User: An arginine stands at one end of a largely hydrophobic helix face on this target, a sugar (pentulose or hexulose) kinase from Saccharopolyspora. I have a 67-residue minibinder for that site.

Target sequence: MPRTFAETLSFVLRYQAESAEDVAARLRQLGLLGATAEWLEGVAAGAVFASDLEQRALAQVLRVPLEYFADPRTTALVDAVLVLTAALQQRNMQLVGPCRCGSVSAQDYLALYAALLLGSSVNS

Starting binder: SEFPEEVVVNTLALLAELVASQGITKEELEEILEELKEMFKEEGMFSPESEKKFEEAKERVKKMVEQ

Co-folded model of the target and the binder:
Amino acid sequence: MPRTFAETLSFVLRYQAESAEDVAARLRQLGLLGATAEWLEGVAAGAVFASDLEQRALAQVLRVPLEYFADPRTTALVDAVLVLTAALQQRNMQLVGPCRCGSVSAQDYLALYAALLLGSSVNS
Amino acid sequence: SEFPEEVVVNTLALLAELVASQGITKEELEEILEELKEMFKEEGMFSPESEKKFEEAKERVKKMVEQ
């Protein structure tokens, strides 16, 4: 069965170091002035509807592609990256790629994974 | 709750490349792979097919790191 927006949001929020309050503050900085921790928790619980604009802002703040909330293949890929990143962080490790900055953040790894997903889609 | 087997294989291949570039030991790699398996199980991400593919990919990654 397809996962709901609320279930997907709940998954990614469990893997954030930031609190619901911190995420809401970043949403307000993007101009969503009504975003509060309570609102965010309500959206993740499925009690509050998030508009298309709010979903885009959430994707930006949580640094996931917008397709994460809509495309099951992207959802599976991002979930796997979140779990992998958490496993490495438990060992004080970060994903490191061929980056001039010397380290690869979770967002950079997700961008690499998105490129791999697009390549896989083209070849299949 | 499941994810495609090719996502599992690609994830492990990328992990092997990144880990090899950082020079971790074979023992550390084994620990990471087992922990990752347990975390995927806890999140309900495996089907019988994808779990089997994960084990197959894990064995390939371990061989790649050995030589």
């Amino acid at each position: 069965m397809p996962r709901t927006f609320a279930e997907t949001l709940s998954f990614v929020l469990r893997y954030q170091a930031e609190s619901a309050e911190d995420v809401a503050a970043r949403l307000r900085q993007l101009g969503l002035l009504g975003a509060t921790a309570e609102w965010l928790e309500g959206v993740a619980a499925g009690a509050v509807f998030a508009s298309d604009l709010e979903q885009r802002a959430l994707a930006q703040v949580l640094r996931v592609p917008l397709e994460y909330f809509a495309d099951p293949r992207t959802t599976a890929l991002v979930d796997a990256v979140l779990v992998l990143t958490a496993a490495l962080q438990q060992r004080n490790m970060q994903l490191v790629g061929p980056c001039r900055c010397g380290s690869v953040s979770a967002q950079d790894y997700l961008a690499l994974y998105a490129a791999l997903l697009l390549g896989s889609s083209v070849n299949s | 709750s499941e994810f495609p087997e090719e996502v599992v294989v690609n994830t492990l291949a990328l992990l092997a490349e990144l880990v090899a570039s950082q020079g971790i030991t074979k023992e550390e790699l084994e620990e990471i792979l087992e922990e990752l398996k347990e975390m995927f199980k806890e999140e309900g991400m495996f089907s019988p097919e994808s779990e089997k593919k994960f084990e197959e990919a894990k064995e390939r990654v371990k061989k790649m790191v050995e030589q």

Expert: That arginine is the target's R91. Every structure and effect here is predicted, and none is measured. Each variant is compared with the incumbent, the best design so far.

User: Binder V7 rests on target L77, and binder F40 on target A80 and V83. Does V7A with F40L damage the interface?

Expert: Yes, predicted binding suffers badly, and no reliable pose emerges. Both side chains shrink, which may leave hydrophobic gaps.

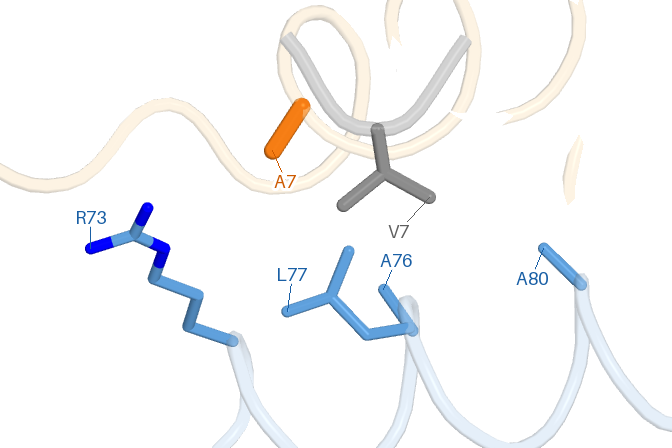
V7A near target R73, A76, L77 and A80, with the old side chain gray, the new orange and target residues blue. Only one of the repeated predictions is pictured each time, with dashes for its possible hydrogen bonds; the description keeps to bonds found in a majority of the models.

User: Binder L15 touches target L84, and L18 touches target L95 and Y109. If I introduce L15R and L18F, does binding go down?

Expert: Yes, it is predicted to drop sharply, leaving the binder's placement uncertain. A charge against leucine or a crowded ring could be responsible.

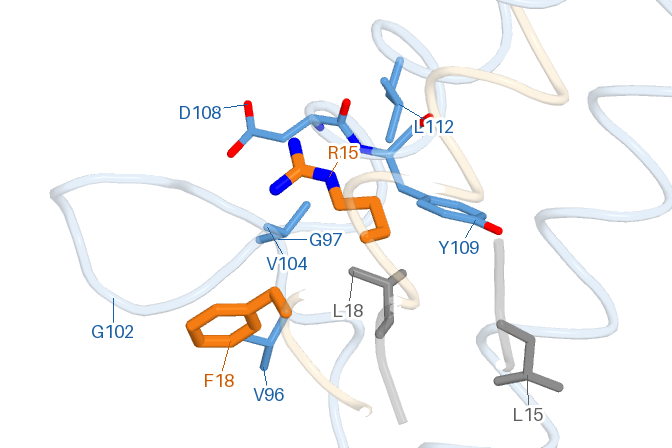
L15R and L18F laid onto the earlier pose, near target V96, Y109 and L112.

User: Binder E43 lies against target F11, forms a salt bridge with R14 and hydrogen-bonds to Y15. Will E43Q bind worse when paired with F40A, which trims the ring on target A80 and V83?

Expert: Yes, far worse in prediction, with no dependable pose. Charge and bulk disappear together, so their effects cannot be separated.

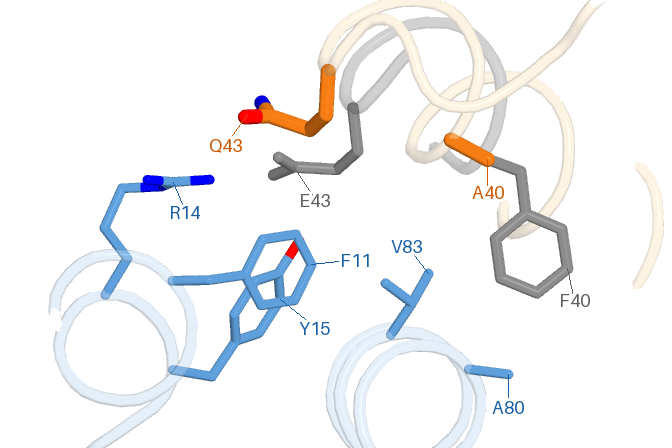
E43Q and F40A laid onto the earlier pose, near target R14, Y15 and V83.

User: Binder F3 only grazes target A76. Does F3L cost anything alongside E43A, at that same salt bridge?

Expert: Yes, a large loss is expected, and the arrangement is unresolved. Alanine can neither pair with the target's R14 nor hydrogen-bond to its Y15, though F3L may contribute.

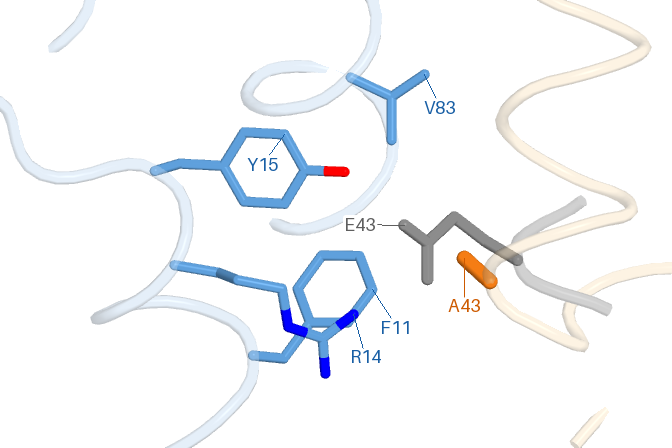
E43A near target F11, R14 and Y15.

User: Binder L14 meets target Y109 and L112, while M39 covers target V83, A86 and A87. Does L14V with M39L strengthen binding?

Expert: No, modelled binding weakens, without a trustworthy pose. Valine shortens one contact and leucine replaces a flexible chain with a branched one; either might fit less well.

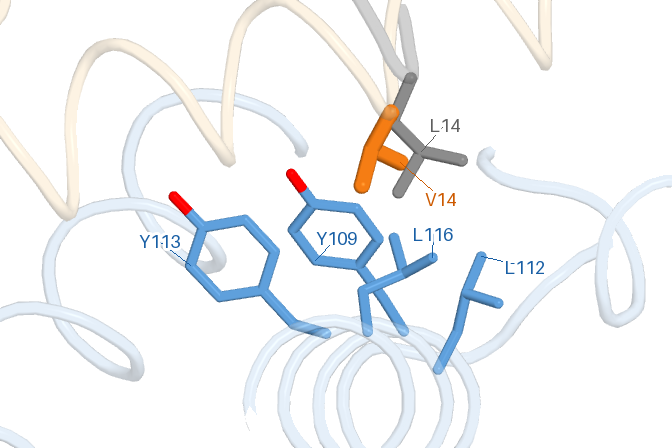
L14V near target Y109, L112 and Y113.

User: Binder E35 forms a salt bridge with target R91. How does E35Y rank against the incumbent when combined with M39L, over target V83 and A87?

Expert: The incumbent appears far stronger, and the variant finds no convincing placement. Tyrosine gives up the charge pairing, but M39L is also suspect, having featured in the previous loss.

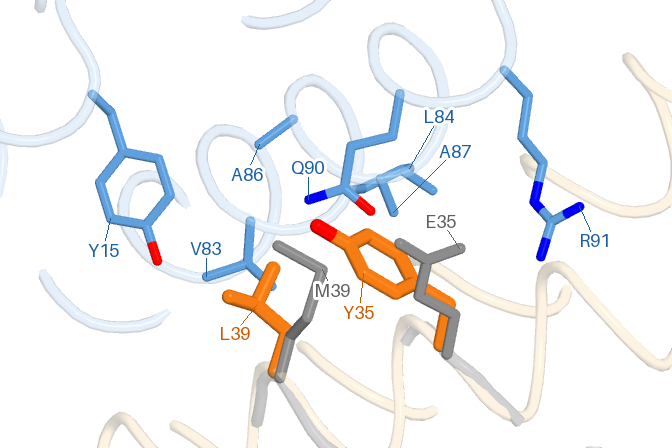
E35Y and M39L laid onto the earlier pose, near target V83, A87 and R91.

User: Binder E31 has a salt bridge and a backbone hydrogen bond with target R91, and L36 sits on target V83 and L84. Do E31Y and L36I harm the interface?

Expert: Yes, binding likely suffers greatly, and the pose is doubtful. R91 loses an acidic partner, while isoleucine's branching next to the backbone may disturb helix packing.

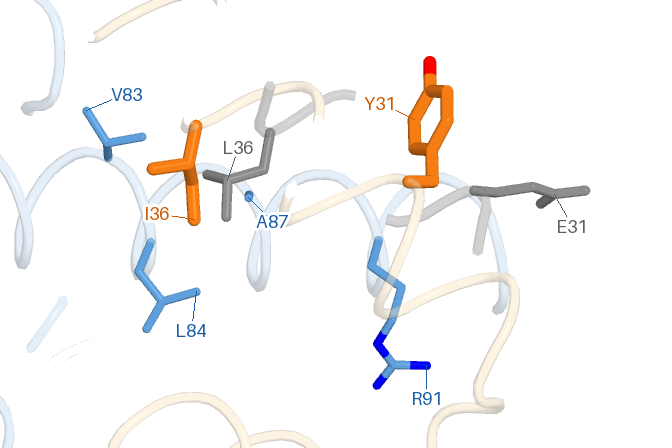
L36I and E31Y near target V83, L84 and R91.

User: If I introduce E35D alone, at the salt bridge with target R91, does binding go down?

Expert: No, predicted binding goes up, making this the incumbent. D35 keeps the bridge, and binder E31 now also packs against R91. The shorter acid may hold the arginine in a better position between the two.

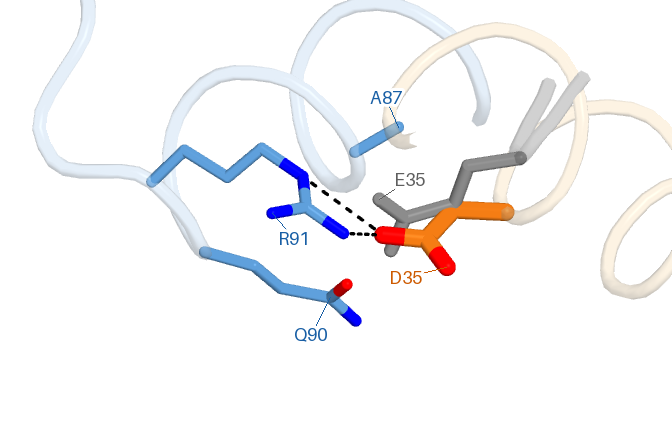
E35D near target A87, Q90 and R91.

User: Binder P4 contacts target A76, and L36 contacts target V83 and L84. Will P4A with L36I bind worse?

Expert: Yes, much worse by prediction, with no clear binding mode. Both variants containing L36I fare badly, suggesting that leucine's shape matters, although neither isolates it.

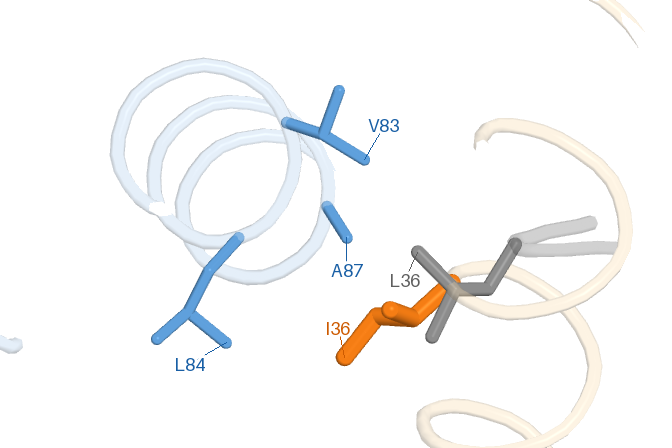
L36I near target V83, L84 and A87.

User: Binder L18 now lies on target L88 and L95, and F40 still meets target A80 and V83. Do L18F and F40R cost us binding?

Expert: Yes, the computed loss is large and the pose unreliable. Arginine probably suits that nonpolar patch poorly, and phenylalanine may again crowd position 18.

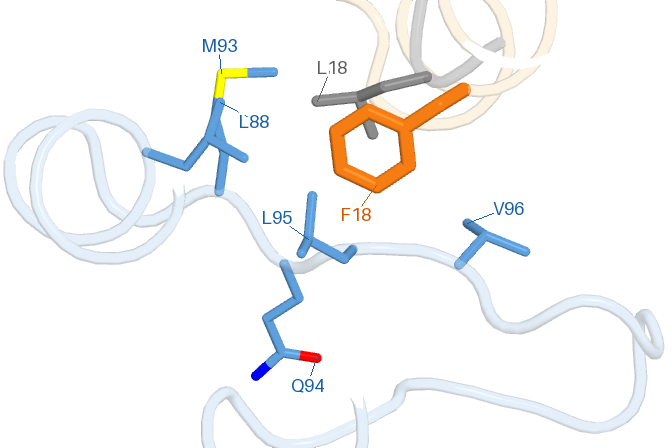
L18F laid onto the earlier pose, near target L88, M93 and L95.

User: Binder T11 rests on target L84, and M39 on target V83, A86 and A87. Does T11I with M39Y bring stronger binding?

Expert: No, expected binding weakens greatly, and no placement is credible. A rigid ring may follow that surface less well than methionine, but T11I could share the blame.

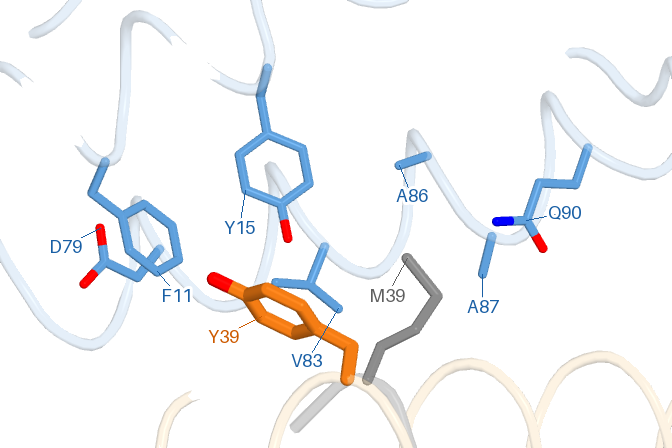
M39Y laid onto the earlier pose, near target V83, A86 and A87.

User: Binder E43 still engages target F11, R14 and Y15. Which binds more strongly, E43K or the incumbent?

Expert: The incumbent, by a wide predicted margin; the variant has no settled pose. This single mutation shows that the position matters, probably because lysine replaces attraction to the target's R14 with repulsion.

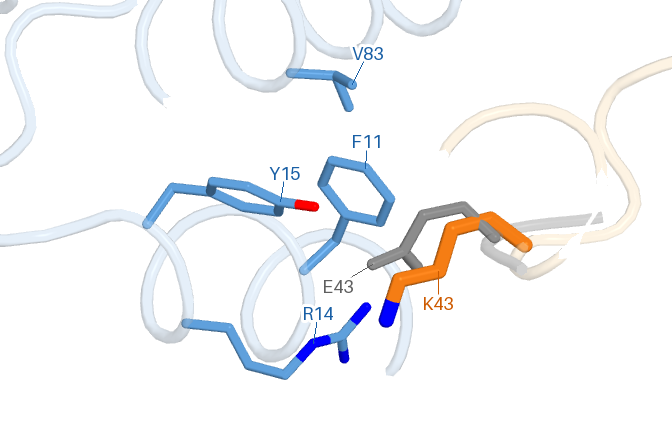
E43K laid onto the earlier pose, near target F11, R14 and Y15.

User: Binder L15 covers target L84, and F40 covers target A80 and V83. Would L15N with F40E damage the interface?

Expert: Yes, binding likely suffers severely, with no well-defined complex. Polar groups are costly to strip of water, and these hydrophobic partners offer little in return.

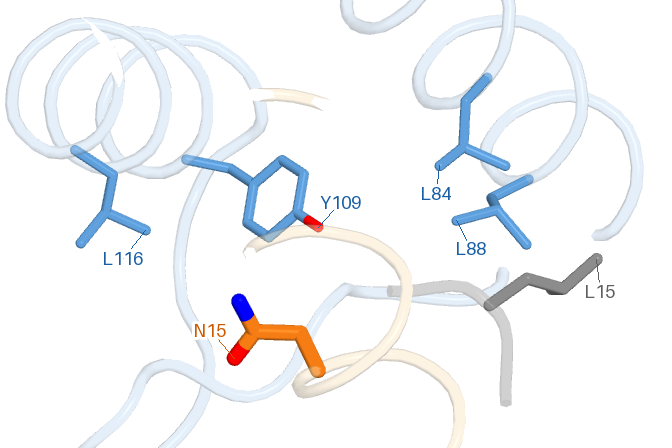
L15N laid onto the earlier pose, near target L84, L88 and Y109.

User: Binder N10 just brushes target Y113. If I introduce N10W, plus E43S at the bridge to target R14, does binding fall?

Expert: Yes, steeply in the prediction, and the binder's position is unclear. Losing the acid fits the other results at position 43, so tryptophan's own effect stays unknown.

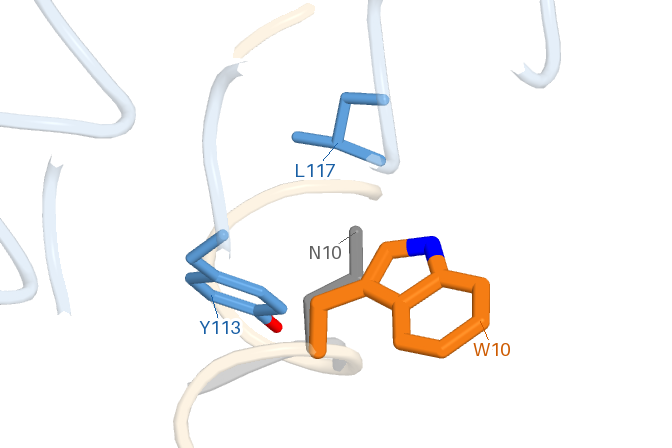
N10W near target Y113 and L117.

User: Binder L14 now touches target Y109 and Y113, and L18 touches target L88 and L95. Will L14V with L18V bind worse?

Expert: No, it is predicted to bind better and becomes the incumbent, retaining D35. V14 packs against target L95 and L116, while V18 only skims target Q94 and L95. Smaller side chains may let the helix settle more comfortably. L14V also featured in an earlier loss, so either context matters or M39L caused that one.

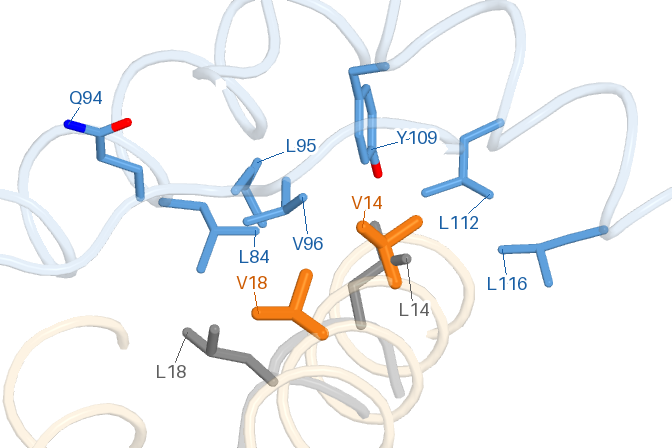
L14V and L18V near target L84, L95, Y109 and L116.

User: Binder V18 makes those light contacts with target Q94 and L95, and S21 has no lasting partner. Do V18D and S21Q cost anything?

Expert: Yes, modelled binding declines. D18 grazes target L95, V96 and G97, and Q21 grazes target R100. The binder shifts, losing the packing of its F3 on target A80 and its P4 on target A76. An acid may be unwelcome beside that greasy loop, though the mutations are not separated.

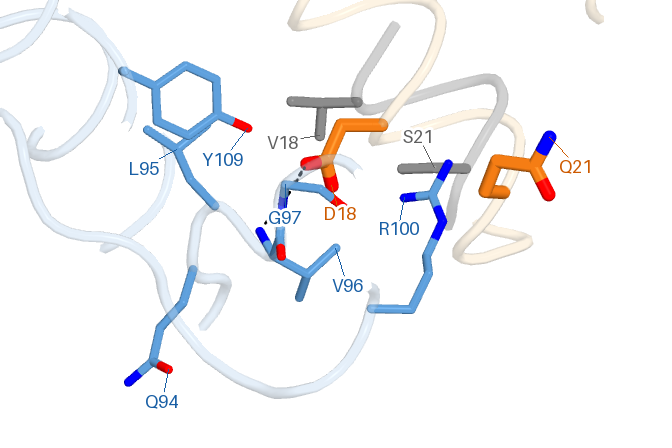
V18D and S21Q near target L95, V96, G97 and R100.

User: In the incumbent, binder F3 sits on target A80, and K41 makes no steady contact. Does F3Y with K41E bring stronger binding?

Expert: Yes, far stronger predicted binding results, and this becomes the incumbent. Y3 packs against target R3 and A76 and hydrogen-bonds to target D79.

The pose shifts: binder E6 gains packing on target A76, binder V7 on target A80, and binder Q22 hydrogen-bonds to the backbone of target V96. Binder P4, T11 and I32 lose their packing on target A76, L84 and R91, respectively.

The tyrosine hydroxyl plausibly anchors this arrangement. E41 has no steady partner either, but an indirect effect cannot be excluded.

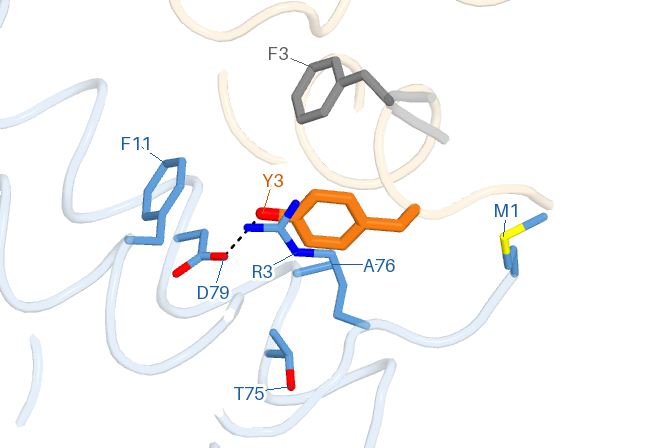
F3Y with the old binder laid onto the new pose, near target R3, A76 and D79.

User: Which design is best overall?

Expert: That one, carrying F3Y, L14V, L18V, E35D and K41E. It is predicted to bind far better than the start, with a confidently modelled interface.

Final binder: SEYPEEVVVNTLAVLAEVVASQGITKEELEEILEDLKEMFEEEGMFSPESEKKFEEAKERVKKMVEQ

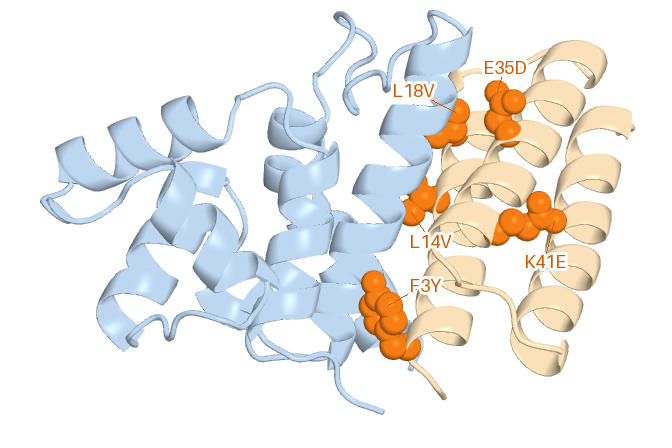
The final complex, with the target pale blue, the binder pale orange and side chains that differ from the start as orange spheres.

User: What does this target want from a binder?

Expert: The predictions favor a hydrophobic center flanked by acids. Binder L15, L36, M39 and F40 cover target V83, L84 and A87, while I32 meets target L88 and M93. On one side, binder E31 and the short D35 pair with target R91. On the other, binder E43 engages target R14 and Y15.

They also favor valines at binder positions 14 and 18, taken together, and tyrosine at 3 reaching target D79, seen only alongside K41E.

Avoid lysine at binder position 43, the clearest isolated loss. Evidence from paired mutations also argues against neutral residues there, polar or charged residues at 15 and 40, smaller side chains at 40, phenylalanine or aspartate at 18, tyrosine at 31 or 35, isoleucine at 36, and leucine or tyrosine at 39.